Designing a nanobody against Nocardia PqqD

The target is coenzyme PQQ synthesis protein D (PqqD) from Nocardia, or possibly one domain of it. The binder is a 123-residue nanobody. Every structure and every effect on binding here is a computed prediction, and nothing is measured.

Target sequence: MTPKQLADISVALQPHAVCRRTTSGLTMLFDRAKGVMYELNESASAIVELLSTDPMPVGQIVDTLCAQFEAPSEEIAADVQVFVDDFLEAGMLKTS

Starting nanobody: QVQLVESGGGLAQAGGSLRLSCAASGRSIDDFSVAWFRQPPGKEREFVAAGRWALGITYYADSVKGRFTISRDNAKNTVYLQMNSLKPEDTAVYYCAAASRIGSIGDELYDYWGQGTQVTVSS

Here is the predicted structure of the unmutated complex.
């Protein structure tokens, strides 16, 4: 799937994927079904926080992060794509 | 395409600490999600902890949260599991494993495995 094709797909957190903000300002993501806790860095936290309320198109996630982080937009898009693909496979995200 | 060798296992007292190492060769650990699994005596292999450092993610089973820490040294192409506050129920053979994507807690998603290192925790 190309980055452009993925950009139009909306993703959401699964109901069993619970996020909580730490005192450091980063996000922990908890899989209540499997009993797994994910510790996320700043960029991964930002992705999960965007998804915490509503589904979002992947392209919108990329655009939002480009406004927030000082990195080339192609690198941000690639990182978001891998993140989304991996968490879809892990059962933490769903397409909507 | 990647070879994984565990070391650092042994005997510990309850409440003690051990540090396991997983030395990788052939490919960079940044290409993978690298995980620790363990197999207690007479039980199925179970997930312990993993890292997908290219994405800035580490993750842990609830049973080891707060006691175990997964980390890496890219210069040595090595992943570590720091095990603190050890309990007799941590007794197991510990395996290092790698997958090309973030793995779930299922061992079937991991393509590359080490041979394991024994950890024994006495009371």
């Amino acid at each position: 799937m190309t980055p452009k094709q993925l950009a139009d797909i909306s993703v959401a957190l699964q109901p069993h994927a619970v996020c909580r903000r730490t005192t450091s300002g980063l996000t922990m993501l908890f899989d209540r079904a499997k009993g797994v806790m994910y510790e996320l860095n700043e960029s991964a936290s930002a992705i999960v926080e965007l998804l915490s309320t509503d589904p979002m198109p992947v392209g919108q996630i990329v655009d939002t992060l480009c406004a927030q982080f000082e990195a080339p937009s192609e690198e941000i898009a690639a990182d978001v794509q891998v993140f989304v693909d991996d968490f879809l496979e892990a059962g933490m995200l769903k397409t909507s | 395409q990647v070879q994984l060798v565990e070391s650092g296992g042994g005997l510990a007292q309850a409440g003690g600490s051990l540090r396991l190492s997983c030395a990788a060769s052939g490919r960079s650990i940044d290409d993978f999600s690298v995980a620790w699994f363990r197999q207690p005596p007479g039980k199925e292999r179970e997930f312990v902890a993993a890292g997908r450092w290219a994405l800035g993610i580490t993750y842990y089973a609830d049973s080891v949260k707060g006691r175990f820490t997964i980390s890496r040294d890219n210069a040595k192409n090595t992943v570590y599991l720091q095990m603190n506050s050890l309990k007799p129920e941590d007794t197991a053979v510990y395996y290092c494993a790698a997958a090309s994507r973030i793995g779930s807690i299922g061992d079937e998603l991991y393509d590359y495995w080490g041979q394991g290192t024994q950890v024994t925790v006495s009371s």

The site on the target combines a strand, G35 to L40, flanked by loop residues K34 and N41, with a helical surface that includes the greasy V82, F83 and F87 and the acidic D86 and E89. The nanobody approaches mainly with CDR2 and CDR3. Numbering runs sequentially along each chain, without an antibody scheme. Residues belong to the binder unless marked as the target's. Each candidate is built on and compared with the template, the best design so far.

Problem 1. L55 in CDR2 rests on target V82. In CDR3, R101 grazes target D85, D86 and E89, while S104 has no steady partner. Would L55I, R101F and S104P strengthen the grip on the target?

Solution. No, the predicted grip is far weaker, and the model cannot place the candidate reliably. Removing a positive charge beside acidic residues may hurt, as may stiffening CDR3 with proline. The starting design remains the template.

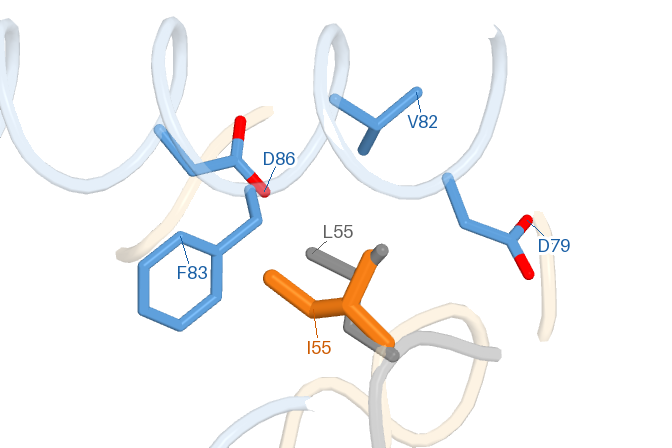
L55I beside target D79, V82, F83 and D86, with the old side chain gray, the new one orange and target residues blue. Only one of the repeated predictions is pictured each time, with dashes for its possible hydrogen bonds; the text goes by what most predictions agree on, which may be fewer bonds.

Problem 2. L55 lies against target V82, T58 in CDR2 forms a backbone hydrogen bond with target E39, and I105 in CDR3 touches target K34 and V36. Predict the outcome of L55A, T58V and I105M on complex formation.

Solution. Complex formation is predicted to be strongly favoured, and all three substitutions enter the template. A55 brushes target A44, V82, F83 and D86. V58 keeps the backbone bond and also leans on target E39, M105 retains target V36, and R101 now reaches target E89. However, I57 loses target F83, and Y60 and D62 lose backbone bonds to target M37 and G35. A smaller residue at 55 may let CDR2 settle against the helix, but no substitution can take the credit alone.

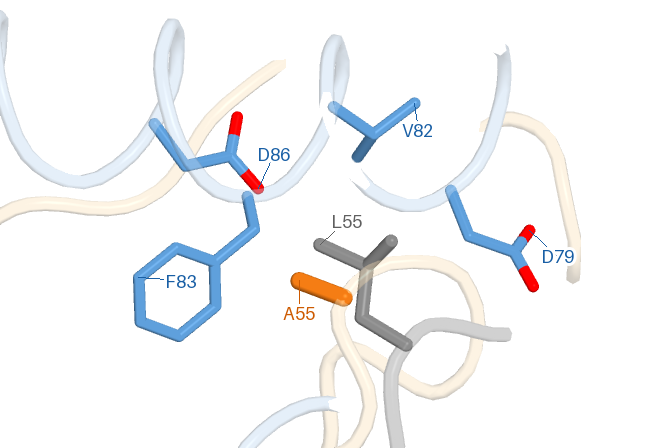
L55A with target D79, V82, F83 and D86.

Problem 3. A54 in CDR2 touches target V82, and G103 in CDR3 has no lasting contact. Could A54G and G103N cost the binder some of its grip?

Solution. Yes, the modelled grip loosens greatly, leaving no dependable arrangement. Glycine removes the methyl group that meets target V82 and may make CDR2 too flexible, though G103N could also contribute. The template stays.

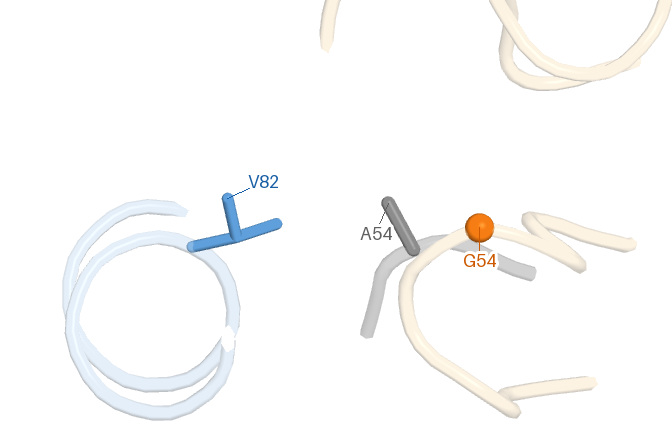
A54G next to target V82.

Problem 4. In CDR2, G56 forms a backbone hydrogen bond with target N41, I57 sits against target Y38, L40 and F87, and Y59 covers target V36 and Y38. Do G56P, I57G and Y59Q reduce affinity?

Solution. Yes, predicted affinity falls sharply, and the docking becomes uncertain. Proline restricts the backbone and lacks an amide hydrogen, so it may disrupt pairing with the target strand. The other substitutions strip away nonpolar surface. None is kept.

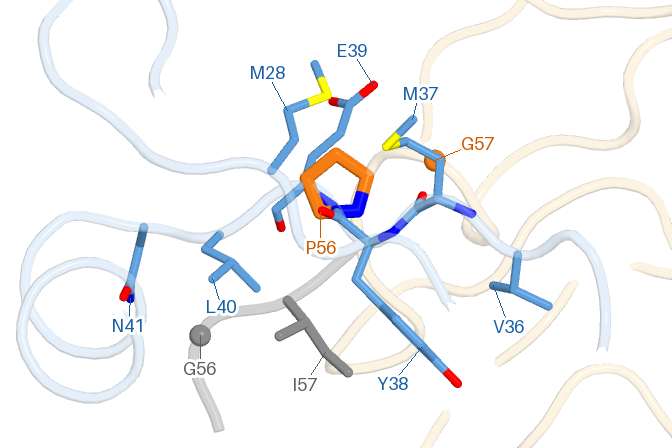
G56P and I57G, laid onto the template's pose, along target V36 to N41.

Problem 5. R52 in CDR2 makes a salt bridge with target D86, and I57 contacts target Y38, L40 and F87. Sort R52F with I57Y into one of three bins: stronger binder, weaker binder or no change.

Solution. A much weaker binder is predicted, with no trustworthy placement. Phenylalanine cannot replace the charge pairing, and tyrosine may be too bulky at 57. The template is unchanged.

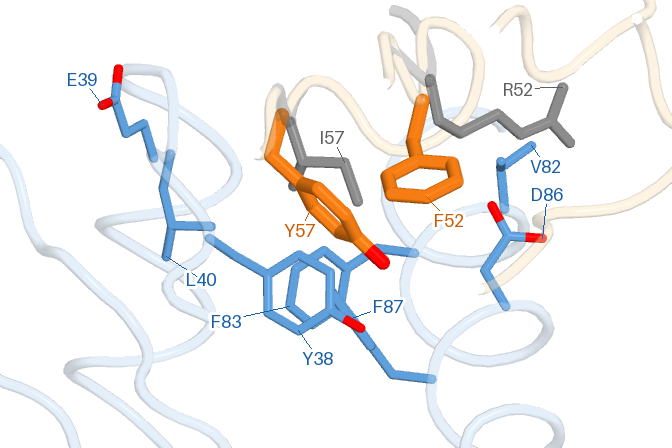
R52F and I57Y, laid onto the template's pose, near target Y38, L40, D86 and F87.

Problem 6. Y59 lies on target V36 and Y38, while G103 has no steady partner. What do Y59W and G103H do to affinity?

Solution. They raise predicted affinity, and this candidate becomes the template. W59 meets the same target residues, plausibly covering them better with its broader ring. H103 finds no regular partner, so the contacts do not explain any part it plays.

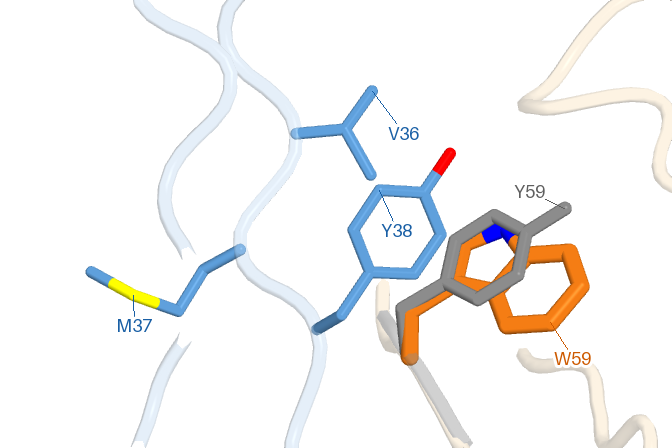
Y59W over target V36, M37 and Y38.

Problem 7. R52 pairs with target D86, and A55 in this template rests on target F83. Would R52Y and A55G strengthen the grip?

Solution. No, the computed grip weakens greatly, and no convincing complex emerges. As with R52F, an uncharged ring cannot sustain the salt bridge, a likely cost. Glycine also gives up the small nonpolar contact at 55. Both are discarded.

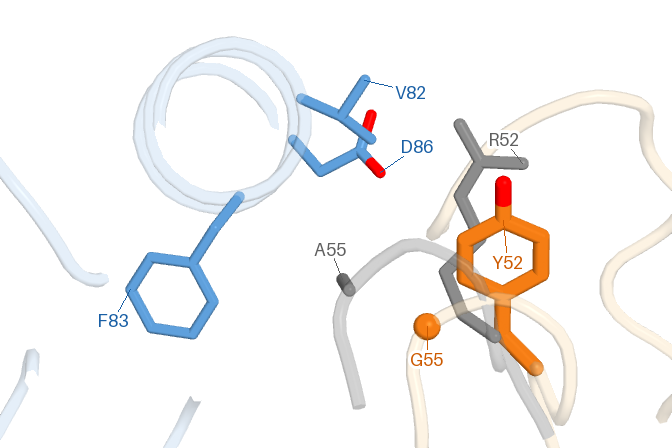
A55G and R52Y facing target V82, F83 and D86.

Problem 8. A55 touches target F83, and R101 lies against target E89 in a salt bridge. Predict the outcome of A55G and R101E on complex formation.

Solution. Complex formation is predicted to be strongly disfavoured, and the binder's position is unresolved. Glutamate would bring negative charge to an acidic patch. A55G now appears in two poor candidates, but each also loses an arginine, so its own effect is unknown. The template stands.

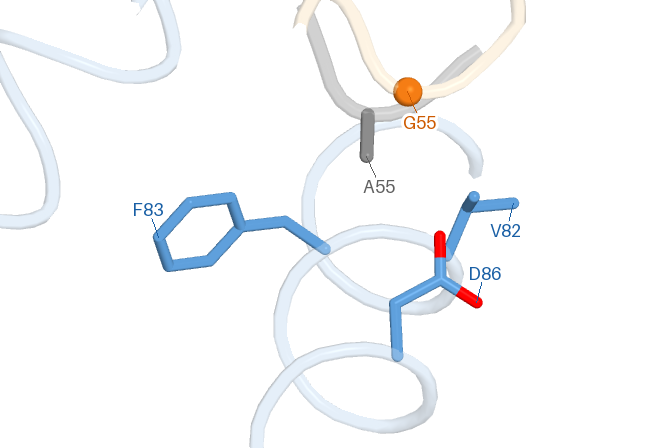
A55G beside target V82, F83 and D86.

Problem 9. A54 only skims target D79 and V82, while R101 pairs with target E89. Could A54Q and R101L cost some grip?

Solution. Yes, the predicted grip is far looser, and the template stays. Q54 does settle against target V82, but L101 loses target E89 and merely brushes target D86. The added contact probably cannot repay the missing salt bridge.

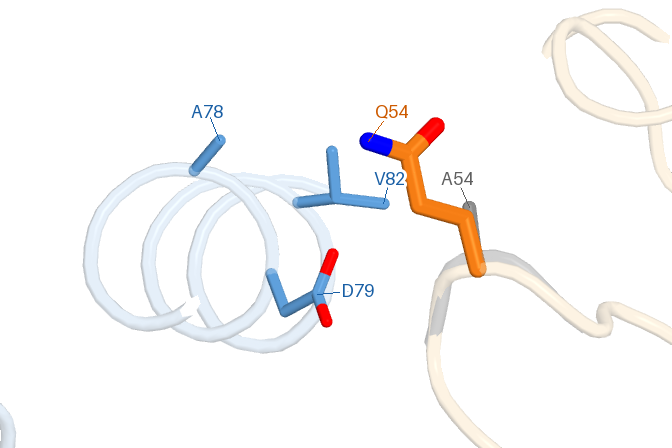
A54Q near target A78, D79 and V82.

Problem 10. G56 bonds through its backbone to target N41, I57 meets target Y38, L40 and F87, and R101 pairs with target E89. Do G56R, I57L and R101Y reduce affinity?

Solution. Yes, expected affinity drops steeply, with no reliable binding geometry. Leucine is a mild change, so suspicion falls more on crowding at 56 and the lost charge at 101. None is carried forward.

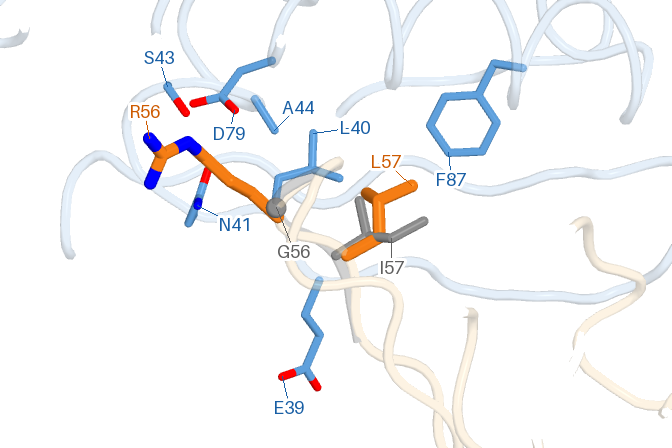
G56R and I57L, laid onto the template's pose, near target E39, L40, N41 and F87.

Problem 11. G56 hydrogen-bonds to target N41, and R101 forms its salt bridge with target E89. Sort G56D with R101Y: stronger binder, weaker binder or no change?

Solution. The prediction is a far weaker binder that the model cannot dock with confidence. Both charges at 56 now feature in poor candidates, which could reflect a lack of room, but R101Y accompanies both and could explain them too. The template holds.

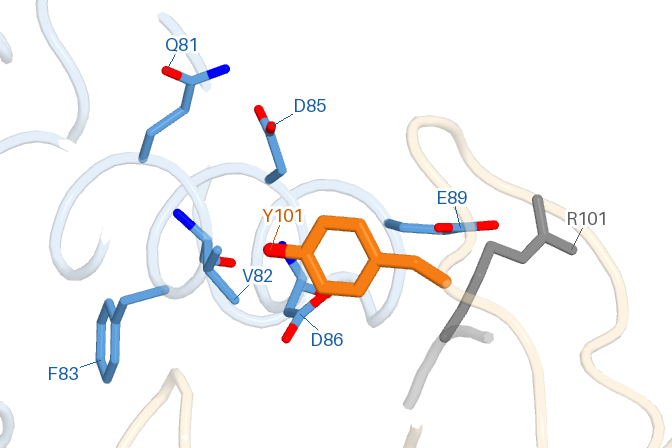
R101Y, laid onto the template's pose, near target D85, D86 and E89.

Problem 12. In CDR3, R101 pairs with target E89, I102 nestles against target Y38, D86 and F87, and S104 lightly touches target K34, V36 and Y38. What do R101E, I102S and S104M do to affinity?

Solution. They lower predicted affinity greatly, so the template stays. E101 has no steady partner. S102 touches and hydrogen-bonds to target D86 but leaves the aromatic rings, while M104 moves onto target Y38, F87 and A90. I57 trades target Y38 for target F83, and framework K65 gains target M37. These new contacts apparently cannot replace the salt bridge and the isoleucine's fit.

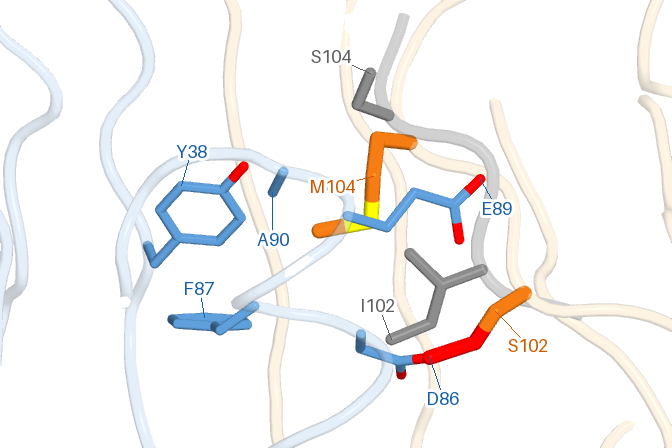
I102S and S104M with target Y38, D86, F87, E89 and A90, the template laid onto the new pose.

Problem 13. D30 in CDR1 makes no lasting contact, and I57 sits against target Y38, L40 and F87. Would D30S and I57A strengthen the grip?

Solution. Yes, predicted binding strengthens, and both join the template. S30 also stays clear of the target, and A57 keeps only target Y38. A55 gains target D86, while V58 stops leaning on target E39 but keeps its backbone bond. The contacts do not readily explain the gain. Less bulk at 57 may ease the fit, or losing a negative charge may suit this acidic site.

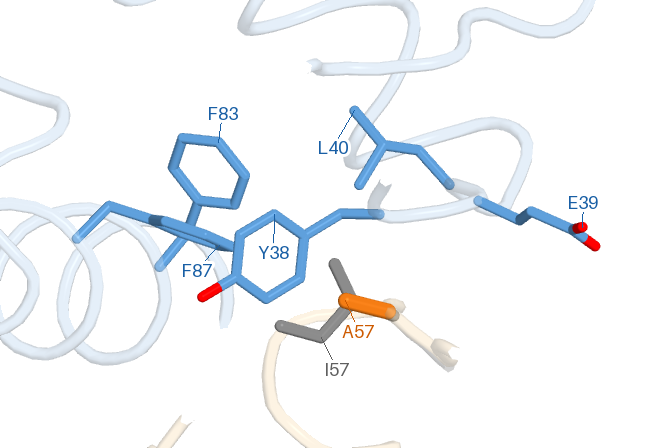
I57A with target Y38, E39, L40, F83 and F87.

Problem 14. G56 bonds to the backbone of target N41, and I102 contacts target Y38, D86 and F87. Predict the outcome of G56S and I102R on complex formation.

Solution. Complex formation is predicted to be heavily disfavoured, with no settled pose. Despite the nearby acid, a long charged arginine may suit the space by the aromatic rings poorly, and even serine may crowd position 56. Neither is kept.

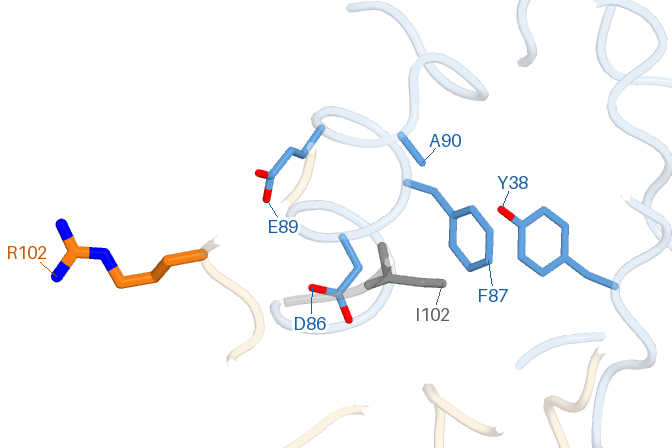
I102R, laid onto the template's pose, near target Y38, D86 and F87.

Problem 15. A54 grazes target D79 and V82, while G56 and V58 make backbone hydrogen bonds to target N41 and E39. Could A54P, G56S and V58P cost some grip?

Solution. Yes, the modelled grip loosens drastically. The binder adopts a different pose in which none of these positions holds a steady contact. Two prolines probably distort CDR2 and spoil its pairing with the strand. The template remains.

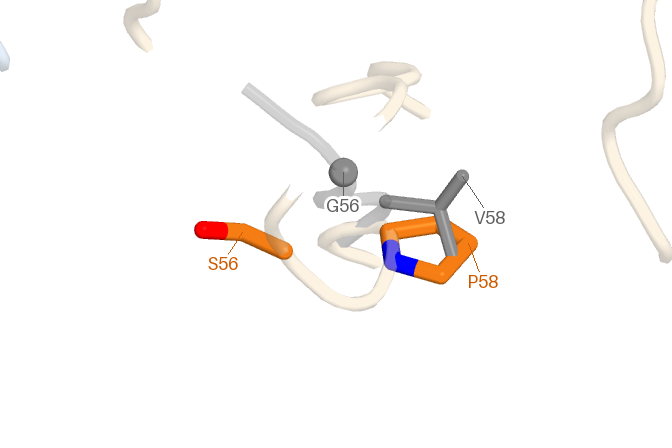
G56S and V58P, with the template laid onto the new pose and no target residue near enough to draw.

Problem 16. A55 touches target D86, G56 bonds to target N41, and I102 lies against target Y38, D86 and F87. Do A55T, G56R and I102V reduce affinity?

Solution. Yes, computed affinity decreases markedly, and the binder has no credible placement. Added bulk at 55 and 56 may push CDR2 away, while valine offers the target's rings less surface. The template is retained.

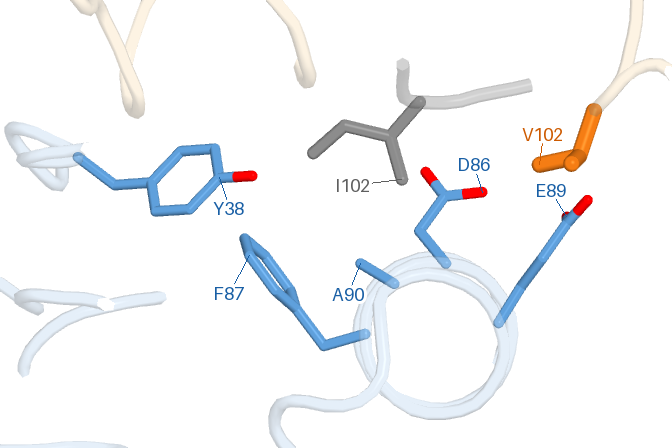
I102V, laid onto the template's pose, beside target Y38, D86 and F87.

Problem 17. A54 lightly contacts target D79 and V82, and R101 pairs with target E89. Sort A54I with R101S: stronger binder, weaker binder or no change?

Solution. A far weaker binder is predicted, its position again uncertain. Serine cannot form the salt bridge, and branched isoleucine may fit badly by the helix. Neither is adopted.

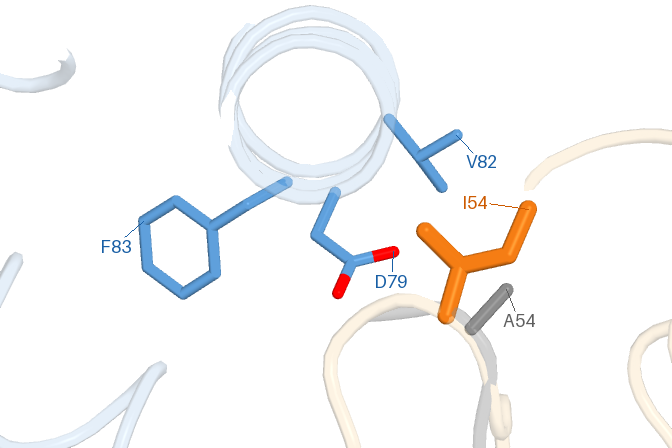
A54I, laid onto the template's pose, near target D79, V82 and F83.

The best design overall is candidate 13, carrying D30S, L55A, I57A, T58V, Y59W, G103H and I105M. It is predicted to bind far better than the start, and its interface is modelled with confidence.

Final nanobody: QVQLVESGGGLAQAGGSLRLSCAASGRSISDFSVAWFRQPPGKEREFVAAGRWAAGAVWYADSVKGRFTISRDNAKNTVYLQMNSLKPEDTAVYYCAAASRIHSMGDELYDYWGQGTQVTVSS

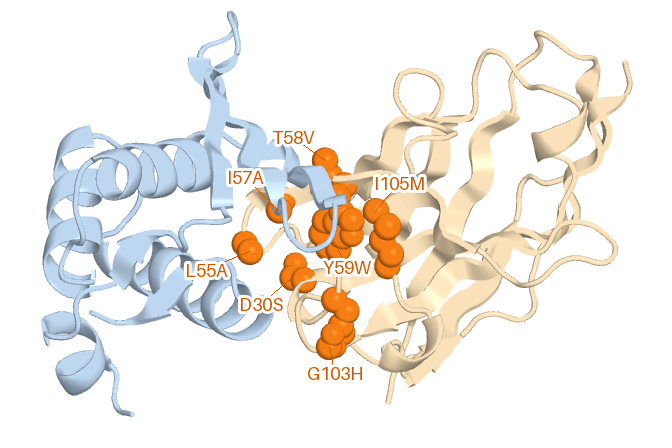
The final complex, with the target pale blue, the binder pale orange and side chains that differ from the start as orange spheres.

The predictions favour a binder that runs CDR2 along the target strand, with backbone bonds from G56 to target N41 and from V58 to target E39, and framework Y60 resting on target E39. They favour small alanines at 55 and 57, a broad aromatic at 59 over target V36 and Y38, and isoleucine at 102 against target Y38, D86 and F87. Arginines at 52 and 101 answer the charges of target D86 and E89.

The predictions disfavour losing either arginine, replacing A54, G56 or I102, putting proline into CDR2, and trimming 55 or 57 all the way to glycine. Since every candidate combines substitutions, these preferences are inferred from patterns, and none is established for a single position alone.